The surface covered by this nanobody is mostly helical: a patch of alanine, valine and leucine side chains bordered by charged residues and loops. It belongs to the phospholipid transport system transporter-binding protein of Gammaproteobacteria. The structures and binding effects described here, however plausible, are computed rather than measured.

Target sequence: MSERFTLEHRSDTQARVCGRIDVDNAARALAAGEPLSVARGRLEIDLKDLQSADSVTLAVLLAWSARARRSGGELVYRDVSPRLRSIAHLSDAEGLLGIESRDN

Starting nanobody: EVQLVESGGRLVRTGGSLRLSCAASGSTISDYTVGWFRQAPGKEREVVALISSSGDDTIHADFVKGRFTISRDNAKNTVYLQMNSLKPEDTAVYYCAAADPDSHEMYWGQGTQVTVSS

The predicted pose of the binder on its target:
């Protein structure tokens, strides 16, 4: 059982991440973001089923977002777990993930 | 089939610099995301840095921030890790790994030993 992570488009404006990003699949996770399409200028990514919430996971999400912005678009993350929000807050990265900072 | 060979690891004094190379053969890795990883004795393997196929997206672990830089030269089918301001805690076997975004295949090198003396 080697598959730990999936990323898939649900529509032209929606994608979903499932599973766990870790050291064993971090390169594959970064690569999976390269085909993400922001053809409509914005793509919502649902993190409800993302089970990991560590600094490697955050780094991958930030890299996906940066790539989208260089292509003229934006990724918007939904259902960000409380732990991942905390790590993003401590790293001053909440704005890059497109989440509100009310929880300060 | 992609094969990866790391080189450049050696003994170096604290504060020194090294450049590691990850040469690919068998196929080009120009479409692959590549990373450097390390594992010290008694510790779990950890991500050091990642670089996208184009080279435009890079990730560096917090513990190497400002000291290590990942880069790639797709014409030479090679990825590099420039390591500056080395510390004894950087002592580890360093591995490169490459991932194809379409096939989900991961390829790992055999590692190169970096030892930083105090």
């Amino acid at each position: 059982m080697s598959e730990r992570f999936t990323l898939e488009h649900r529509s032209d404006t929606q994608a979903r991440v499932c599973g766990r990003i870790d050291v064993d699949n971090a390169a594959r996770a970064l690569a999976a973001g390269e085909p993400l399409s922001v053809a409509r200028g914005r793509l919502e990514i649902d993190l409800k089923d993302l089970q990991s919430a560590d600094s490697v996971t955050l780094a991958v999400l930030l890299a996906w977002s940066a790539r989208a912005r260089r292509s003229g678009g934006e990724l918007v993350y939904r259902d960000v777990s409380p732990r991942l929000r905390s790590i993003a807050h401590l790293s001053d990265a909440e704005g890059l993930l497109g989440i509100e900072s009310r929880d300060n | 089939e992609v094969q990866l060979v790391e080189s450049g690891g050696r003994l170096v004094r604290t504060g020194g610099s090294l450049r590691l190379s990850c040469a690919a053969s068998g196929s080009t890795i120009s479409d692959y995301t590549v990373g450097w990883f390390r594992q010290a004795p008694g510790k779990e393997r950890e991500v050091v840095a990642l670089i996208s196929s184009s080279g435009d997206d890079t990730i560096h672990a917090d513990f190497v921030k400002g000291r290590f830089t990942i880069s790639r030269d797709n014409a030479k089918n090679t990825v590099y890790l420039q390591m500056n301001s080395l510390k004894p805690e950087d002592t580890a076997v360093y591995y490169c790994a490459a991932a194809d975004p379409d096939s989900h295949e991961m390829y790992w090198g055999q590692g190169t030993q970096v030892t930083v003396s105090s």

Mutation codes always refer to the binder, while three-letter names refer to the target unless marked as the binder's. Each round is compared with the reference, the best design so far, and its mutations are carried forward only if it becomes the new reference.

Problem 1. S53Y+A99Q+P101L replaces a serine hydrogen-bonded to Glu34, an alanine against Ala27 and Arg28, and a proline on Ala31. How does binding respond?

Solution. Predicted affinity is lower. No reliable pose emerges, though larger side chains may crowd this helix.

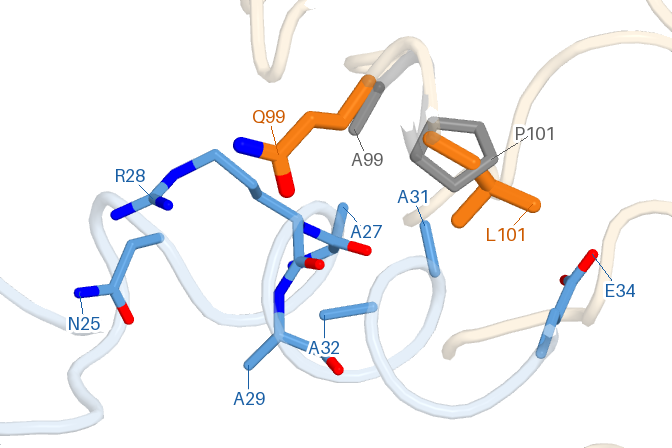
A99Q+P101L is overlaid on the reference pose, with old side chains gray, new ones orange, and target residues, including Ala27, Arg28 and Ala31, blue. The close-ups each come from a single predicted structure, whose polar contacts are dashed; only those that persist from model to model count as bonds in the text.

Problem 2. D56E+P101M+H104E changes residues resting on Arg70, Ala31 and Arg28, respectively. What follows?

Solution. This is predicted to improve binding greatly and becomes the reference. Binder Glu56 forms a salt bridge with Arg70, binder Met101 lies on Pro35, and binder Glu104 has no lasting partner. Elsewhere, binder Asp62 gains a hydrogen bond to Ser55, while binder Thr33 loses its bond to Glu34. Longer reach at 56 and 101 may explain the gain, but no mutation is tested alone.

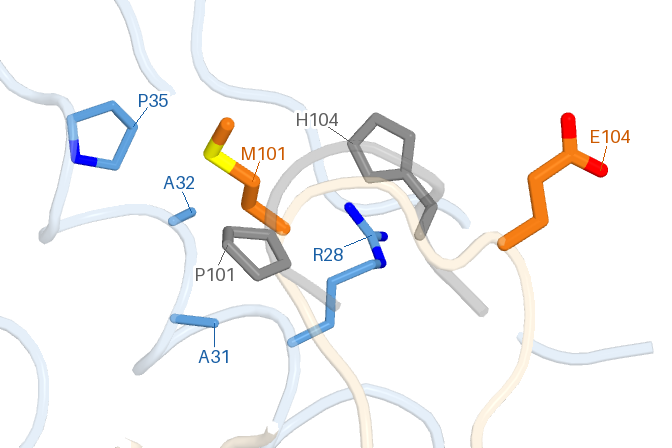
P101M+H104E is shown with target Arg28, Ala31 and Pro35.

Problem 3. E56Q+I59M alters the glutamate paired with Arg70 and a CDR2 isoleucine seated on Leu30, Ala59 and Val60. What is the effect?

Solution. The pair is computed to be very unfavorable, with no dependable pose. Glutamine gives up the charge, and flexible methionine may fit the nonpolar patch less snugly than branched isoleucine.

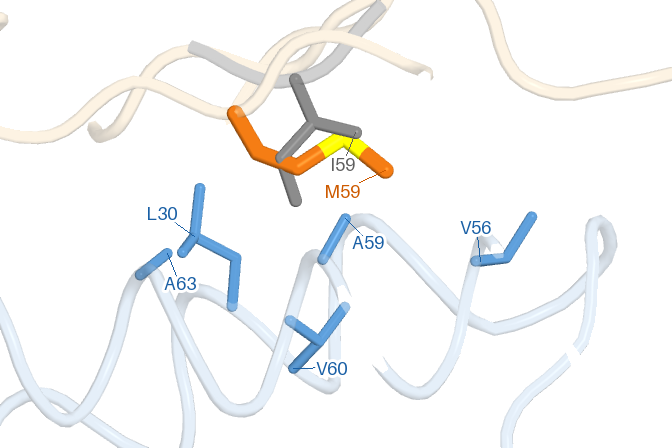
I59M appears beside target Leu30, Ala59 and Val60.

Problem 4. T33Y+I59W puts aromatic rings in place of that isoleucine and the CDR1 threonine lying on Ala27, Leu30 and Ala31. How does the variant fare?

Solution. It is expected to be a much weaker binder. Its placement is uncertain, but these closely packed sites plausibly lack room for rings.

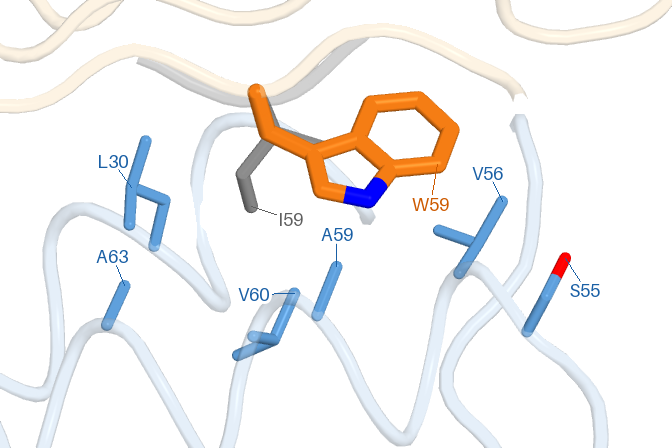
I59W is overlaid on the reference pose near target Leu30, Val56 and Val60.

Problem 5. I59W+M106D changes the same isoleucine and a CDR3 methionine spanning Asp24, Asn25 and Ala27. Which way does affinity move?

Solution. Predicted affinity is far lower, and no trustworthy pose is found. Tryptophan may be too bulky, and aspartate could bring a like charge near Asp24.

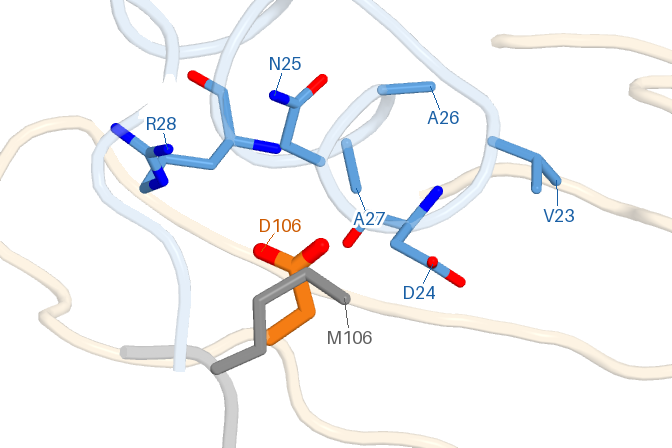
M106D is drawn with target Asp24, Asn25 and Ala27.

Problem 6. T33N+S52D+S103R replaces the threonine on Ala27, Leu30 and Ala31, a serine grazing Leu30 and Glu34, and a serine whose backbone hydrogen-bonds to Arg28. What happens?

Solution. The set is predicted to impair binding severely. Without a settled pose, one possible reason is repulsion: aspartate arrives near Glu34, and arginine near Arg28.

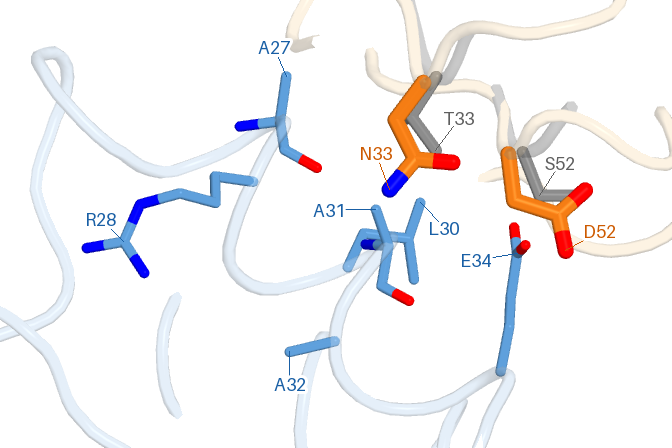
T33N+S52D is overlaid on the reference pose beside target Leu30, Ala31 and Glu34.

Problem 7. S52G+A99V trims the serine skimming Leu30 and Glu34 and enlarges the alanine facing Ala27 and Arg28. What is the result?

Solution. The change is computed to be highly unfavorable and leaves the pose unresolved. Valine may not fit so near the helix, and glycine may loosen CDR2.

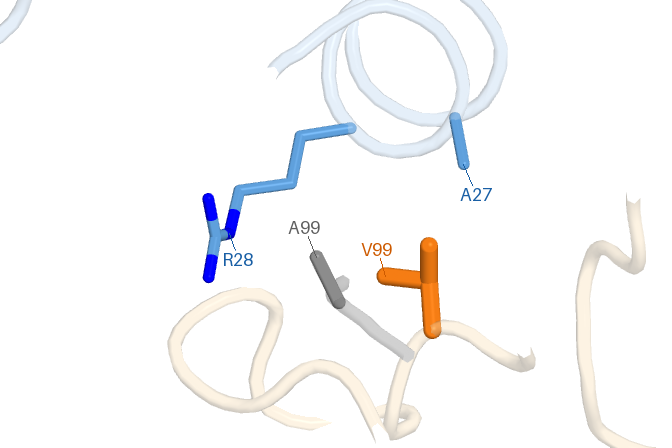
A99V is shown against target Ala27 and Arg28.

Problem 8. S52T+I59V adds a methyl group to that serine and removes one from the isoleucine on Leu30, Ala59 and Val60. How does this compare?

Solution. Predicted affinity is lower. Binder Thr52 hydrogen-bonds to Glu34 and binder Glu104 pairs with Arg4, but binder Val59 no longer reaches Val60, and contacts with Asn25, Pro35 and Ser55 disappear. Lost packing may outweigh the polar gains.

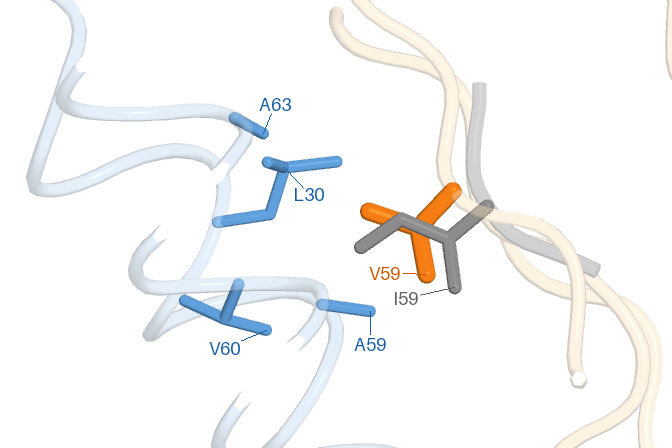
I59V appears with target Leu30, Ala59 and Val60.

Problem 9. D102Y+E104H replaces two acidic CDR3 residues, neither in regular contact with the target. What does this round bring?

Solution. The variant is expected to be a stronger binder and becomes the reference. The binder's restored His104 hydrogen-bonds through its backbone to Arg28, its Tyr102 finds no stable partner, and its Ile59 regains Ala63, although the bond to Ser55 goes. Shedding negative charge may help the loop settle.

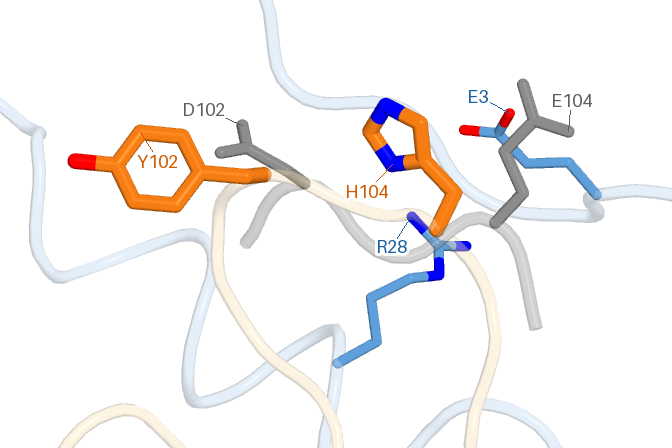
D102Y+E104H is drawn with target Glu3 and Arg28.

Problem 10. T33V+E56D changes the threonine on Ala27, Leu30 and Ala31, now hydrogen-bonded to Glu34 again, and a glutamate that here only brushes Arg70. What is the outcome?

Solution. Predicted affinity is much lower. Binder Val33 keeps the packing but cannot make the hydrogen bond, binder Asp56 still brushes Arg70, and binder Met106 leaves Asp24. The missing hydroxyl may matter, though these contacts hardly explain so large a drop.

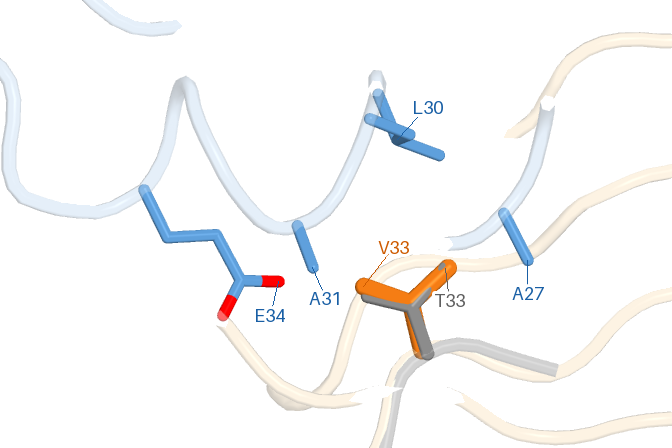
T33V is shown among target Ala27, Leu30, Ala31 and Glu34.

Problem 11. D57T+H104D replaces an aspartate salt-bridged to Arg70 and the histidine whose backbone bonds to Arg28. How does binding respond?

Solution. The mutations are predicted to impair binding. Binder Thr57 meets Ala63 and hydrogen-bonds to Arg70, while binder Asp104 scarcely reaches Arg28. A neutral hydrogen bond may be a poor substitute for the charge pair.

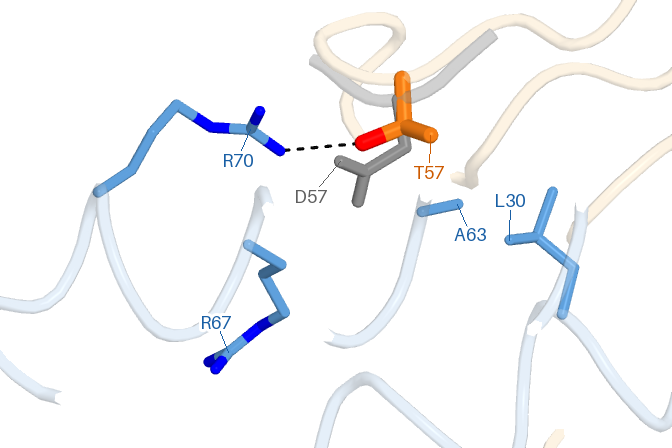
D57T appears beside target Ala63 and Arg70.

Problem 12. I51V+D57E shortens an isoleucine in glancing contact with Leu30 and lengthens the aspartate paired with Arg70. What follows?

Solution. Predicted affinity is essentially unchanged, so the reference stays. Binder Val51 remains peripheral, and binder Glu57 keeps the salt bridge while lying along Ala63, Arg67 and Arg70. Charge seems to count for more than length at 57.

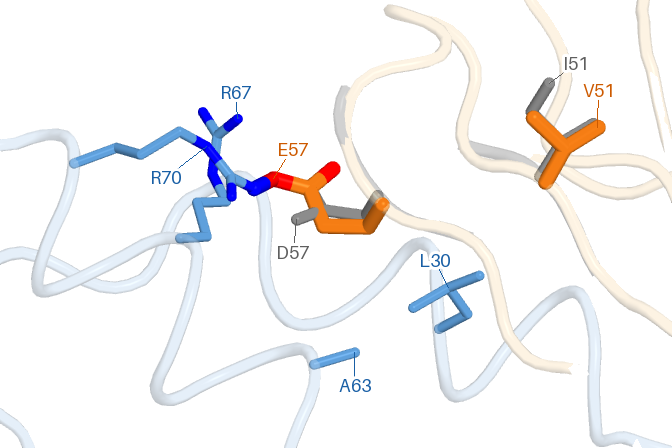
I51V+D57E is drawn with target Leu30, Ala63, Arg67 and Arg70.

Problem 13. H104D+M106D puts aspartates in place of the histidine bonded to Arg28 and the methionine on Asp24, Asn25 and Ala27. What is the effect?

Solution. The exchange is computed to be unfavorable, even though binder Asp104 forms a salt bridge with Arg4 and binder Asp106 with Arg28. Such pairs compete with water and may not repay the loss of methionine's packing.

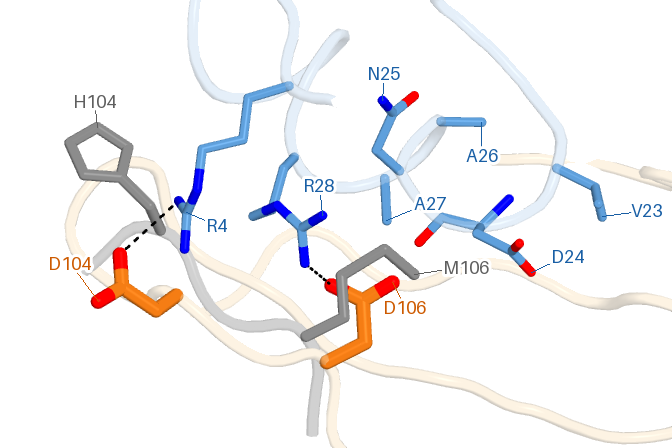
H104D+M106D is shown with target Arg4, Asp24 and Arg28.

Problem 14. S52H+S53Y replaces neighboring serines, the first lightly touching Leu30 and Glu34, the second hydrogen-bonded to Glu34 by backbone and side chain. How does the variant fare?

Solution. It is expected to be a far weaker binder. No convincing pose results, but the rings could push CDR2 away from Glu34.

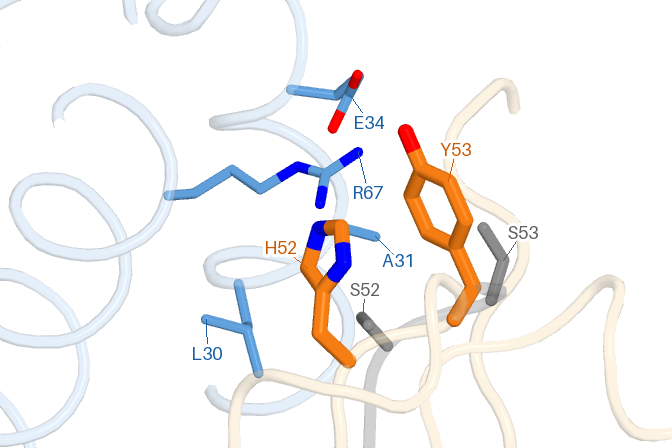
S52H+S53Y appears near target Leu30, Glu34 and Arg67.

Problem 15. S53T+I59V alters the serine bonded to Glu34 and the isoleucine covering Leu30, Ala59, Val60 and Ala63. Which way does affinity move?

Solution. Predicted affinity is lower. Binder Thr53 preserves the bonding to Glu34 and binder Ser103 gains a backbone bond to Arg28, but binder Val59 loses Leu30 and Val60. As in round 8, valine appears too short for the patch.

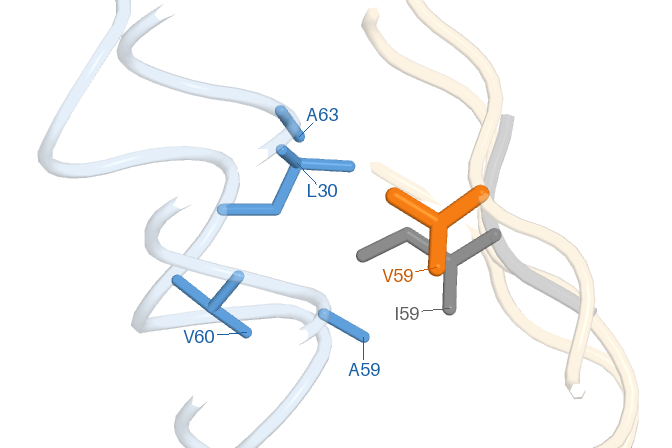
I59V is drawn against target Leu30, Ala59, Val60 and Ala63.

Problem 16. D100T+M101Y changes an aspartate that just reaches Ala31 and the methionine resting on Pro35. What happens?

Solution. The pair is computed to be favorable and becomes the reference. Binder Tyr101 spreads over Ala31, Ala32 and Pro35 and hydrogen-bonds to the backbone of Leu7. Binder Thr100 only skims Arg28 and Ala31, and binder Ile59 slips off Ala63. Tyrosine's combination of ring and hydroxyl is a plausible explanation, although its contribution is not isolated.

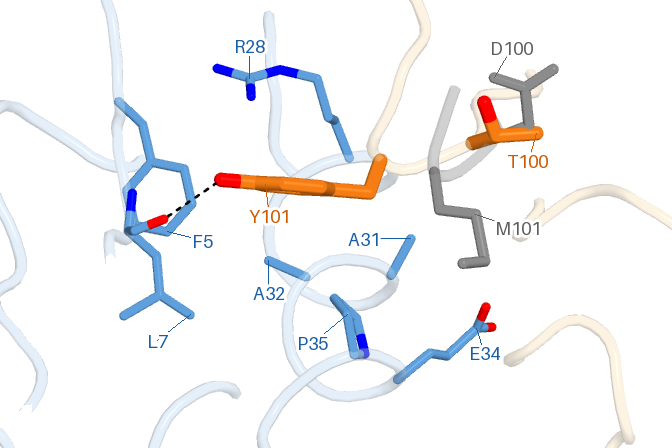
D100T+M101Y is shown with target Leu7, Ala31, Ala32 and Pro35.

Problem 17. T33Y+I59W+A99G replaces the threonine on Ala27, Leu30 and Ala31, the isoleucine on Leu30, Ala59 and Val60, and the alanine on Ala27 and Arg28. How does this compare?

Solution. It is predicted to impair binding heavily, with no clear pose. Any space freed by glycine apparently fails to accommodate the rings also tried in round 4.

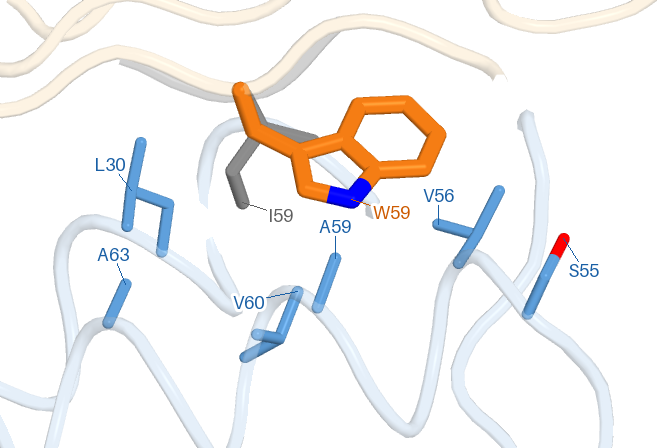
I59W is overlaid on the reference pose beside target Leu30, Ala59 and Val60.

Problem 18. L50H+S53T+S103Y changes a leucine lying on Ala26, Ala27 and Leu30, the serine bonded to Glu34, and a serine grazing Arg28. What is the result?

Solution. Predicted affinity is far lower, and the binder's placement is in doubt. Polar histidine may suit leucine's nonpolar surroundings poorly.

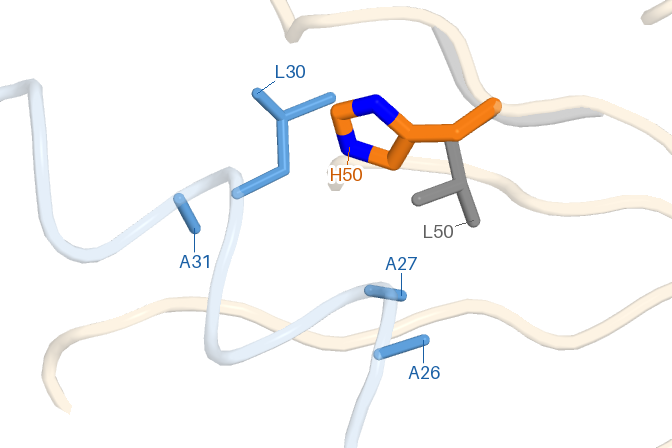
L50H is overlaid on the reference pose near target Ala26, Ala27 and Leu30.

Problem 19. E56Q+I59Y+Y101E replaces the glutamate paired with Arg70, the isoleucine on Leu30, Ala59 and Val60, and the tyrosine contacting Leu7, Ala31, Ala32 and Pro35. What follows?

Solution. The variant is expected to be a much weaker binder. Binder Gln56 trades the salt bridge for a hydrogen bond, binder Tyr59 shifts toward Ser55 and Val56, and binder Leu50 loses Ala27. Binder Glu101 keeps Pro35 but sits close to Glu34. Repulsion and displaced packing probably both contribute.

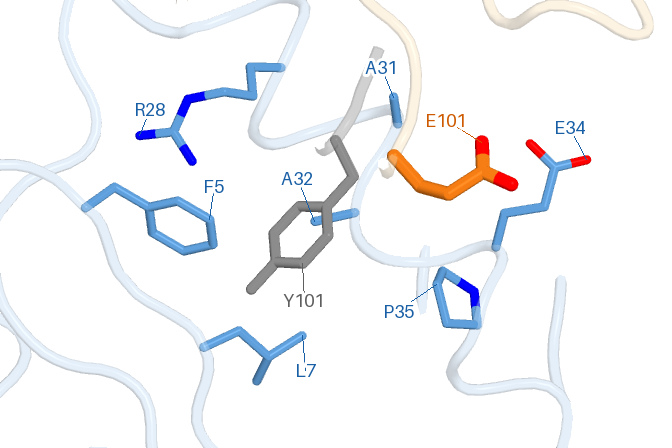
Y101E appears with target Leu7, Glu34 and Pro35.

The best design overall comes from round 16. It differs from the start by D56E+D100T+P101Y+D102Y, and its predicted affinity is far higher.

Final nanobody: EVQLVESGGRLVRTGGSLRLSCAASGSTISDYTVGWFRQAPGKEREVVALISSSGEDTIHADFVKGRFTISRDNAKNTVYLQMNSLKPEDTAVYYCAAATYYSHEMYWGQGTQVTVSS

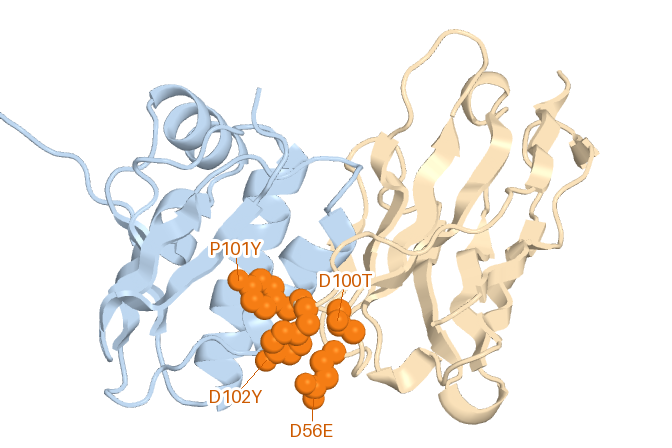
The whole final complex shows the target in pale blue, the binder in pale orange, and side chains that differ from the start as orange spheres.

Because mutations come in groups, the preferences of single positions are inferences. The predictions favor a close-fitting nonpolar center. The binder's Leu50 and Ile59 cover the patch around target Leu30, its small Thr33 and Ala99 sit against target Ala27, and its Met106 lies along target Asp24, Asn25 and Ala27. Its framework residues Phe37, Arg45 and Val47, never varied here, rest on target Val23.

Around that center, the predictions favor acidic side chains at binder positions 56 and 57 for target Arg70, a small hydrogen-bond donor at 53 for target Glu34, and tyrosine at 101 to cover target Ala31, Ala32 and Pro35. They weigh against rings at binder positions 33, 50, 52, 53 and 59, a shorter side chain at 59, a larger one at 99, and negative charge at 101 or 106. Added polar contacts are not predicted to pay off when they come at the cost of existing packing.